Side-chain edits in a minibinder against Na(+)-translocating NADH-quinone reductase subunit F

The target, from an unclassified Gilvibacter and possibly a single domain of the protein, had the sequence: MSNRLDSALNTLYQGFYGGNLHPEDACRCAVGTLTGGWSAWKHFSDFHGSESLNYVGKVHEGLGRRYAGYLPSELLHIEAAFLSGCGYQLPLDHKSARPEDPQDTQVIYNGLLAAIGELCRLDGVPDLVPHTKTLERIFAERQLQTA

The starting design, a 94-residue minibinder, had the sequence: SKEELKYEGHLIIHEFLPEFMELKSEGEVKSKKAFRAVPEFIFNAVNEIKNGDGLTAKELRNRKEEFFKKHNLSDKVKKLIEEKVEQLVAVIER

The predicted pose of the binder on its target:
Amino acid sequence: MSNRLDSALNTLYQGFYGGNLHPEDACRCAVGTLTGGWSAWKHFSDFHGSESLNYVGKVHEGLGRRYAGYLPSELLHIEAAFLSGCGYQLPLDHKSARPEDPQDTQVIYNGLLAAIGELCRLDGVPDLVPHTKTLERIFAERQLQTA
Amino acid sequence: SKEELKYEGHLIIHEFLPEFMELKSEGEVKSKKAFRAVPEFIFNAVNEIKNGDGLTAKELRNRKEEFFKKHNLSDKVKKLIEEKVEQLVAVIER
């Protein structure tokens, strides 16, 4: 298991059970939590929950800059996974579907599971973690059903 | 090895969380204090083992008993914690 994956999992677990995750606050969403509340991270895209880098984000990525061990594009995918798991329809805008209670523990837990799945996918870890088959099976079934 | 310990630690956490959330949805975890403290107990034990901090089986079992005295936990929640503690002890004693 890579150091970035181990650290990211530990940080998200703490954010979850500590009650500190907030999907509608970029500094407290999955990536904001991973980066220690770093507000400048939101400048890599034009809006919260975007899957596309803006010009600034593309410059950082082209320079190979990593935050919490992840490239700017990887951060966007992690955040999008978390938001989708919470029940947001992406891209986020004023008309997008959203969970009724964004801070409900079950909503945040579903987001956490999706973010963990994306973190594992980025590192290829699921093939090396056989005892997490229940979570992997749940994620795989959701992906097949939504595809 | 350190990589195997990290791997096994995360396996135990990933098995713990779904079971704990199910108990919460069934009303077995009623306070915010218990909701935060139970995962913190498991997570801290996992981290000590992963980091090679010298956590012993005896110390972990004693911490569990002290944790049970400090928190008013249902029998189902206690059983889940006991299962995870014994999984962690098996990792320690290997």
């Amino acid at each position: 298991m890579s150091n970035r994956l181990d650290s990211a999992l530990n940080t998200l677990y703490q954010g979850f059970y500590g009650g500190n995750l907030h999907p509608e606050d970029a500094c407290r969403c999955a990536v904001g939590t991973l980066t220690g509340g770093w507000s400048a991270w939101k400048h890599f895209s034009d809006f919260h929950g975007s899957e596309s880098l803006n010009y600034v984000g593309k410059v950082h990525e082209g320079l190979g800059r990593r935050y919490a061990g992840y490239l700017p594009s990887e951060l966007l995918h992690i955040e999008a996974a978390f938001l989708s798991g919470c029940g947001y329809q992406l891209p986020l805008d004023h008309k997008s579907a959203r969970p009724e209670d964004p801070q409900d523990t079950q909503v945040i837990y579903n987001g956490l599971l999706a973010a963990i799945g994306e973190l594992c996918r980025l590192d290829g870890v699921p093939d090396l973690v056989p005892h997490t088959k229940t979570l992997e099976r749940i994620f795989a079934e959701r992906q097949l059903q939504t595809a | 090895s350190k990589e195997e310990l990290k791997y096994e630690g995360h396996l135990i956490i990933h098995e713990f969380l779904p079971e704990f959330m199910e108990l919460k949805s069934e009303g077995e975890v009623k306070s915010k204090k218990a909701f935060r403290a139970v995962p913190e107990f498991i997570f801290n034990a996992v981290n000590e083992i992963k980091n090679g901090d010298g956590l012993t089986a005896k110390e972990l079992r004693n911490r569990k008993e002290e944790f049970f005295k400090k928190h008013n936990l249902s029998d189902k929640v206690k059983k889940l914690i006991e299962e995870k503690v014994e999984q962690l002890v098996a990792v320690i004693e290997r």

The site was largely helical, taking in target Y13, F16, Y17, T105 and Y109, with loop residues M1 and L128 also involved. The binder met it with helices 1 and 2. All structures and binding changes described here were computed, and none was observed experimentally. Each trial was compared with the best design up to that point, called the working design.

Trial 1. The edits were I13->V in helix 1 and R36->H in helix 2. Binder I13 had packed against target Y13, and R36 had hydrogen-bonded to the backbone of target G18. Predicted affinity decreased sharply, and both edits were dropped. The valine still touched Y13, while the histidine bonded to the backbone of target Y17. The smaller valine may have covered Y13 less well, but neither edit was tested alone.

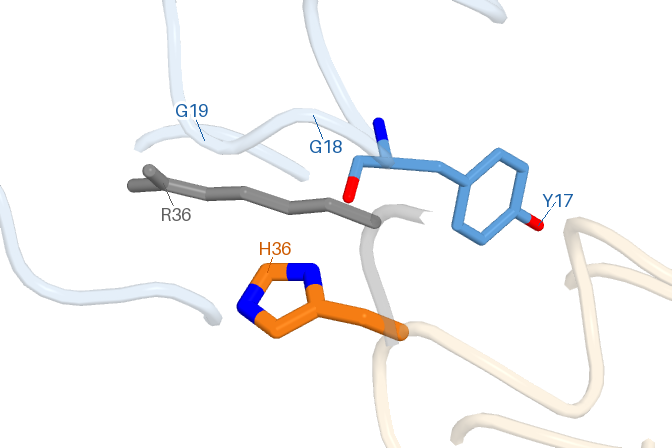
R36->H beside target Y17, G18 and G19, with the old side chain gray, the new one orange and target residues blue. The close-ups each come from a single predicted structure, whose polar contacts are dashed; the discussion ignores those that don't recur across predictions.

Trial 2. E3->L in helix 1 was paired with E40->D in helix 2. Binder E3 had bonded to the backbone of target M1, and E40 had rested on target Y17. The pair ranked worse and was discarded. Leucine, whose side chain cannot hydrogen-bond, only grazed M1, and the aspartate made no lasting contact. Either loss could have contributed.

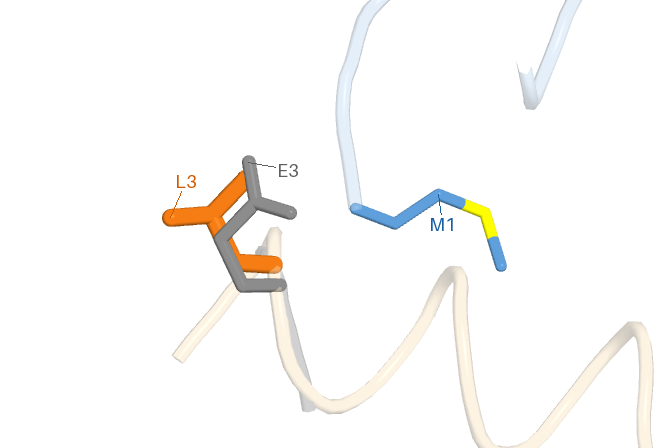
E3->L near target M1, with the old binder laid onto the new pose.

Trial 3. E40->D was combined with K24->E, which reversed the charge of a helix 1 residue lying against target T105. Computed binding went down, so neither was kept. Binder E24 lost steady contact with the target. D40 hydrogen-bonded to target Y17, but binder F43 came away from target N10 and Q14. The cost of the charge reversal itself could not be separated.

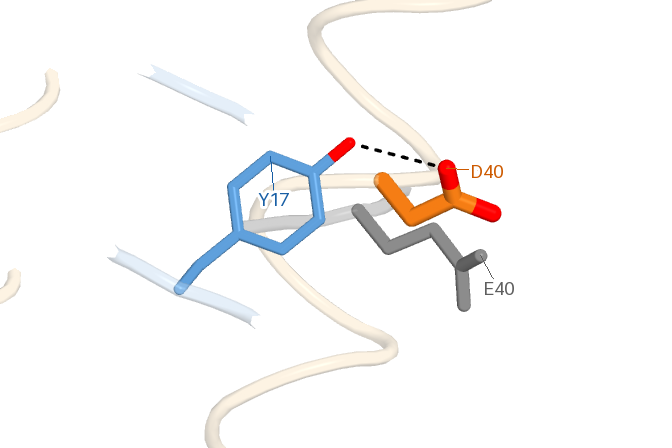
E40->D beside target Y17.

Trial 4. E40->D alone shortened the side chain resting on target Y17. The calculation disfavored it, and E40 stayed. Aspartate again bonded to Y17, but binder F43 lost target N10 and Q14, and binder K50 lost its bond to N10. The shorter acid may have reached Y17 at the expense of packing farther along helix 2.

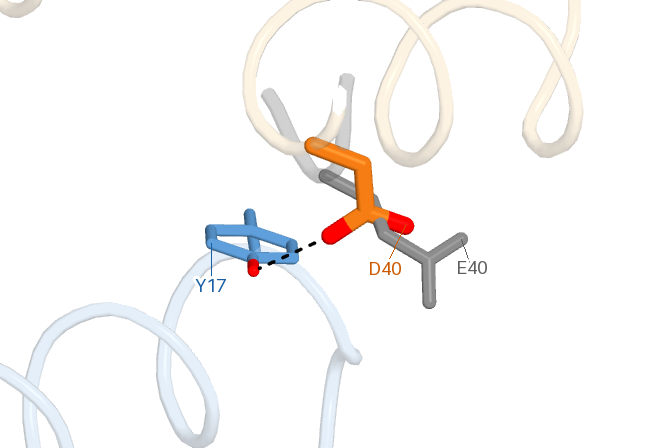
E40->D, as a single edit, with target Y17.

Trial 5. L11->I altered a helix 1 residue that only brushed target H131 and T132. The variant ranked worse and was set aside. Isoleucine had no consistent target contact. So small a change in contacts explained little, although a beta-branched side chain generally suits a helix less well than leucine.

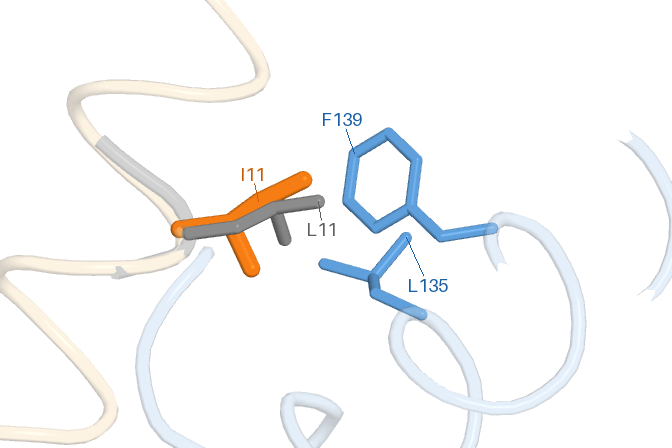
L11->I with target L135 and F139, the old binder laid onto the new pose.

Trial 6. P18->D replaced a helix 1 proline that packed on target L135. Predicted affinity increased, and this became the working design. Binder D18 hydrogen-bonded to target Y109 through both backbone and side chain. Binder Y7 gained a bond to the backbone of target P126, although binder E3 and K6 lost theirs to target M1 and N3. Removing proline probably relaxed the helix, while aspartate offered a partner for the tyrosine hydroxyl.

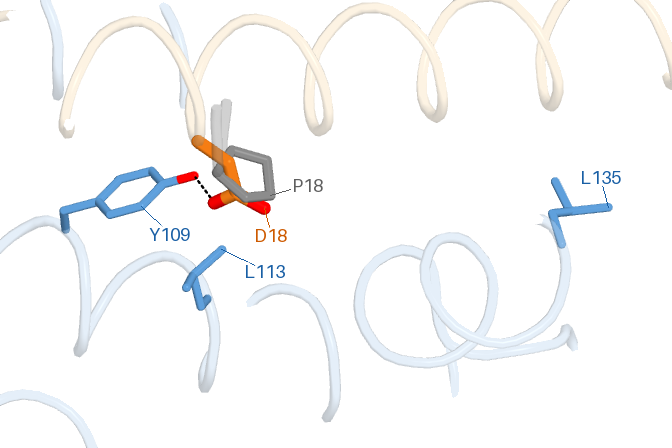
P18->D with target Y109, L113 and L135.

Trial 7. I13->M put a flexible side chain where the binder's isoleucine met target Y13. Computed binding was essentially unchanged, and isoleucine was retained. Methionine packed on the same ring and found no new partner, so the two were apparently interchangeable.

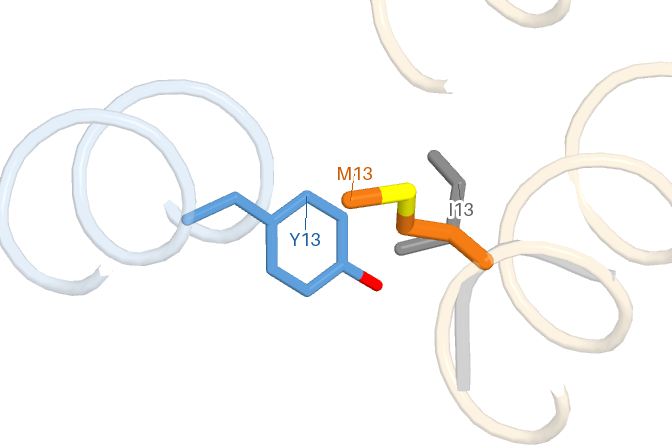
I13->M against target Y13.

Trial 8. L11->R introduced a charge at a binder position that now packed on target H131. The variant ranked about level and was not adopted. Arginine scarcely reached target L128, while binder E22 gained a salt bridge to target R137. Position 11 seemed peripheral enough to tolerate a long, helix-compatible polar residue.

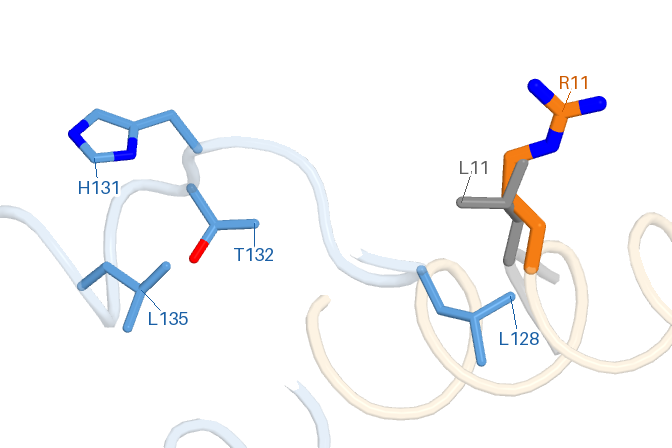
L11->R with target L128, H131, T132 and L135.

Trial 9. H10->Y enlarged a helix 1 residue that lay among target M1, L9, Y13 and L128 and hydrogen-bonded to target D6 and Y13. The calculation disfavored the edit, and it was dropped. Tyrosine bonded to target D6 and N10, but binder H14 lost target Y13 and binder Y7 lost its bond to target P126. The larger ring probably displaced its neighbors.

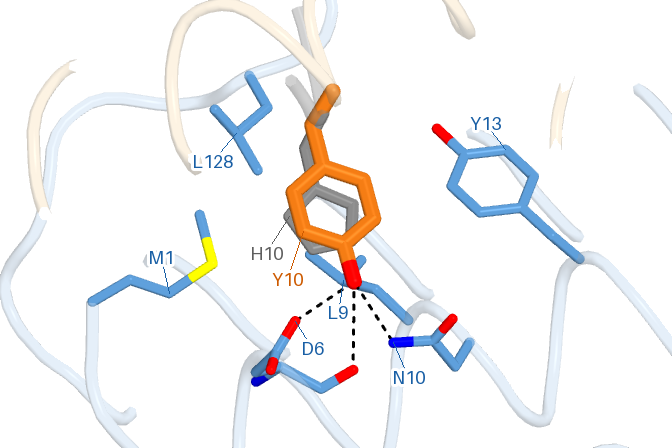
H10->Y among target M1, D6, L9, N10, Y13 and L128.

Trial 10. H10->N placed a smaller polar residue in the same pocket beside target D6 and Y13. Predicted affinity held steady, and histidine stayed. Asparagine gave up Y13 but kept the bond to D6 and the packing on target M1, L9 and L128. A compact hydrogen-bond donor appeared to be sufficient.

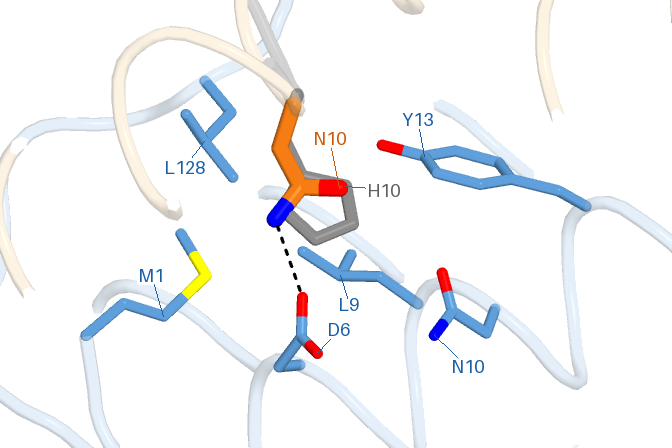
H10->N among target M1, D6, L9, N10, Y13 and L128.

Trial 11. F43->Y added a hydroxyl to the helix 2 ring that packed on target Y13 and Y17. Computed binding went down, and the working design kept phenylalanine. The tyrosine preserved that packing and hydrogen-bonded to target N10 and Q14, so the contacts did not explain the result. Perhaps the new bonds failed to repay the cost of stripping water from the hydroxyl.

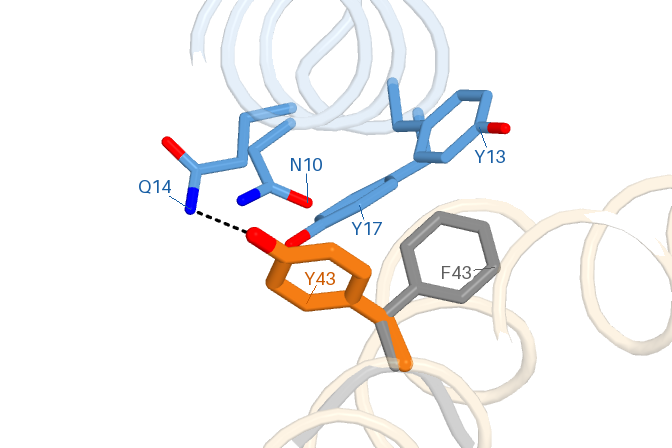
F43->Y with target N10, Y13, Q14 and Y17.

Trial 12. R36->S shortened a binder side chain that, in the working design, leaned on target Y17. The ranking hardly moved, and the edit was not carried forward. Serine bonded to the backbone of Y17, suggesting that neither the length nor the charge of arginine was essential.

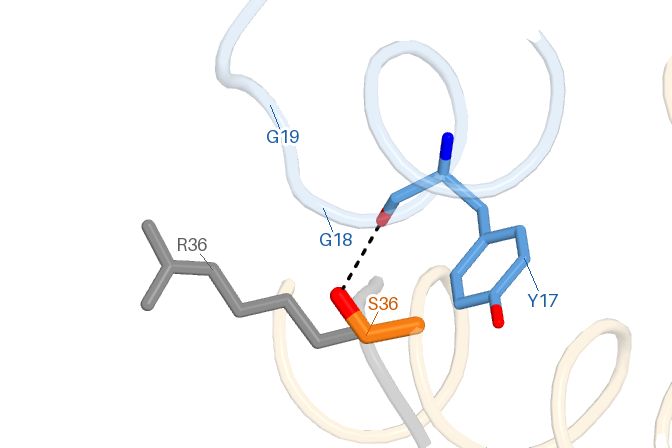
R36->S beside target Y17, G18 and G19.

Trial 13. I13->F set an aromatic ring at the binder position touching target Y13. It was favored by the calculation and joined D18 in the working design. Phenylalanine packed on both target Y13 and Y17, and binder L17 gained target F16, although binder H10 lost Y13. The broad ring likely spanned the two tyrosines as isoleucine and methionine had not.

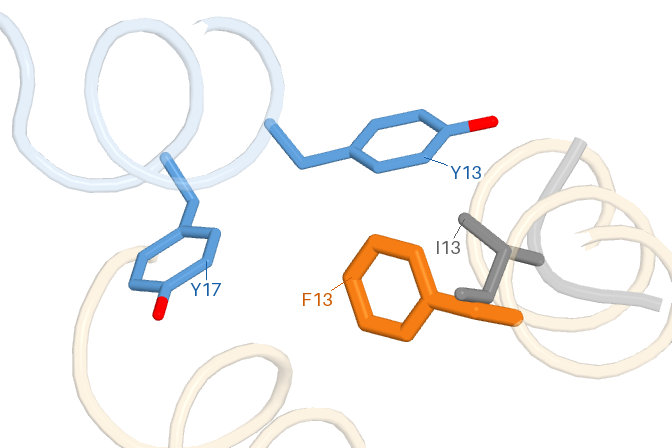
I13->F with target Y13 and Y17.

Trial 14. R36->V substituted a small nonpolar residue for the binder arginine, now lying against target G18. Computed binding stayed about the same, and arginine remained. Valine packed on target Y17 instead. Together with the serine result, this pointed to a permissive position.

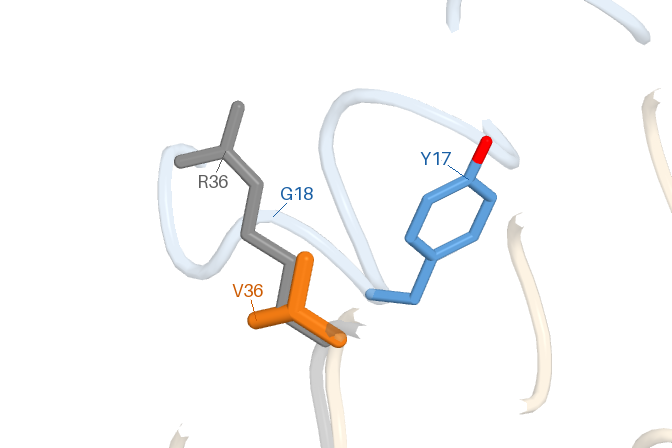
R36->V beside target Y17 and G18.

Trial 15. E3->S and H14->Q were made together in helix 1. Binder E3 had been only just in contact with target M1, and H14 had packed on target V129. The pair ranked better, and both were kept. Serine bonded to the backbone of M1. The new glutamine hydrogen-bonded to target Y13 and Y109 and packed on Y13, L128 and V129. Its flexible amide may have suited the two hydroxyls, but the gain could not be assigned to either edit.

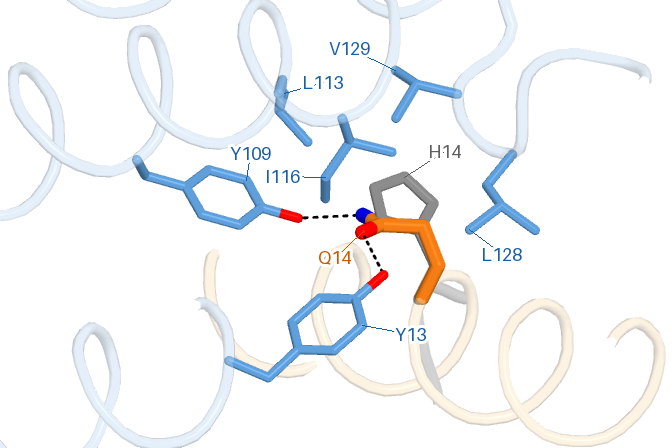
H14->Q with target Y13, Y109, L113, I116, L128 and V129.

The best design overall carried E3->S, I13->F, H14->Q and P18->D. It ranked far better than the start, and its interface was predicted with confidence. Its sequence was: SKSELKYEGHLIFQEFLDEFMELKSEGEVKSKKAFRAVPEFIFNAVNEIKNGDGLTAKELRNRKEEFFKKHNLSDKVKKLIEEKVEQLVAVIER

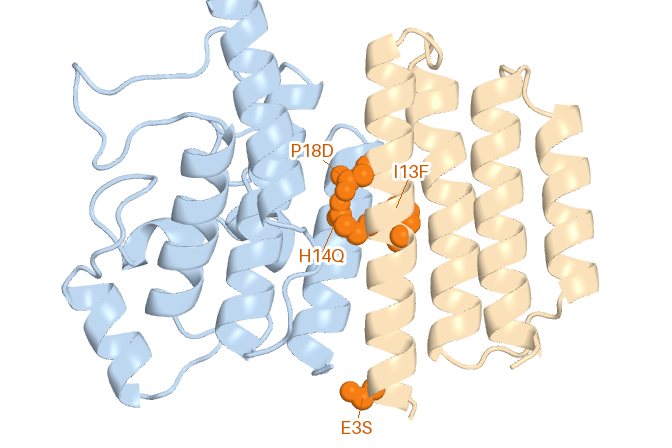
The final complex, with the target pale blue, the binder pale orange and the side chains that differ from the start as orange spheres.

The predictions favored a binder that covered the target's aromatic rings with nonpolar side chains. Binder F13 and F43 lay on target Y13 and Y17, while binder L17, M21 and F35, which were never varied, covered target F16 and its surroundings. Polar partners for the tyrosine hydroxyls were favored too: aspartate at binder position 18 for target Y109 and, tested only alongside serine at 3, glutamine at 14 for target Y13 and Y109. Target D6 was met by a compact donor at binder position 10, histidine or asparagine, and by the unvaried lysines at 6 and 50. Binder position 36 accepted arginine, serine or valine, and position 11 leucine or arginine.

The calculation argued against proline at binder position 18, tyrosine at 10 or 43, isoleucine at 11 and aspartate in place of glutamate at 40. A new hydrogen bond did not by itself raise predicted affinity, particularly when neighboring contacts were lost in making it.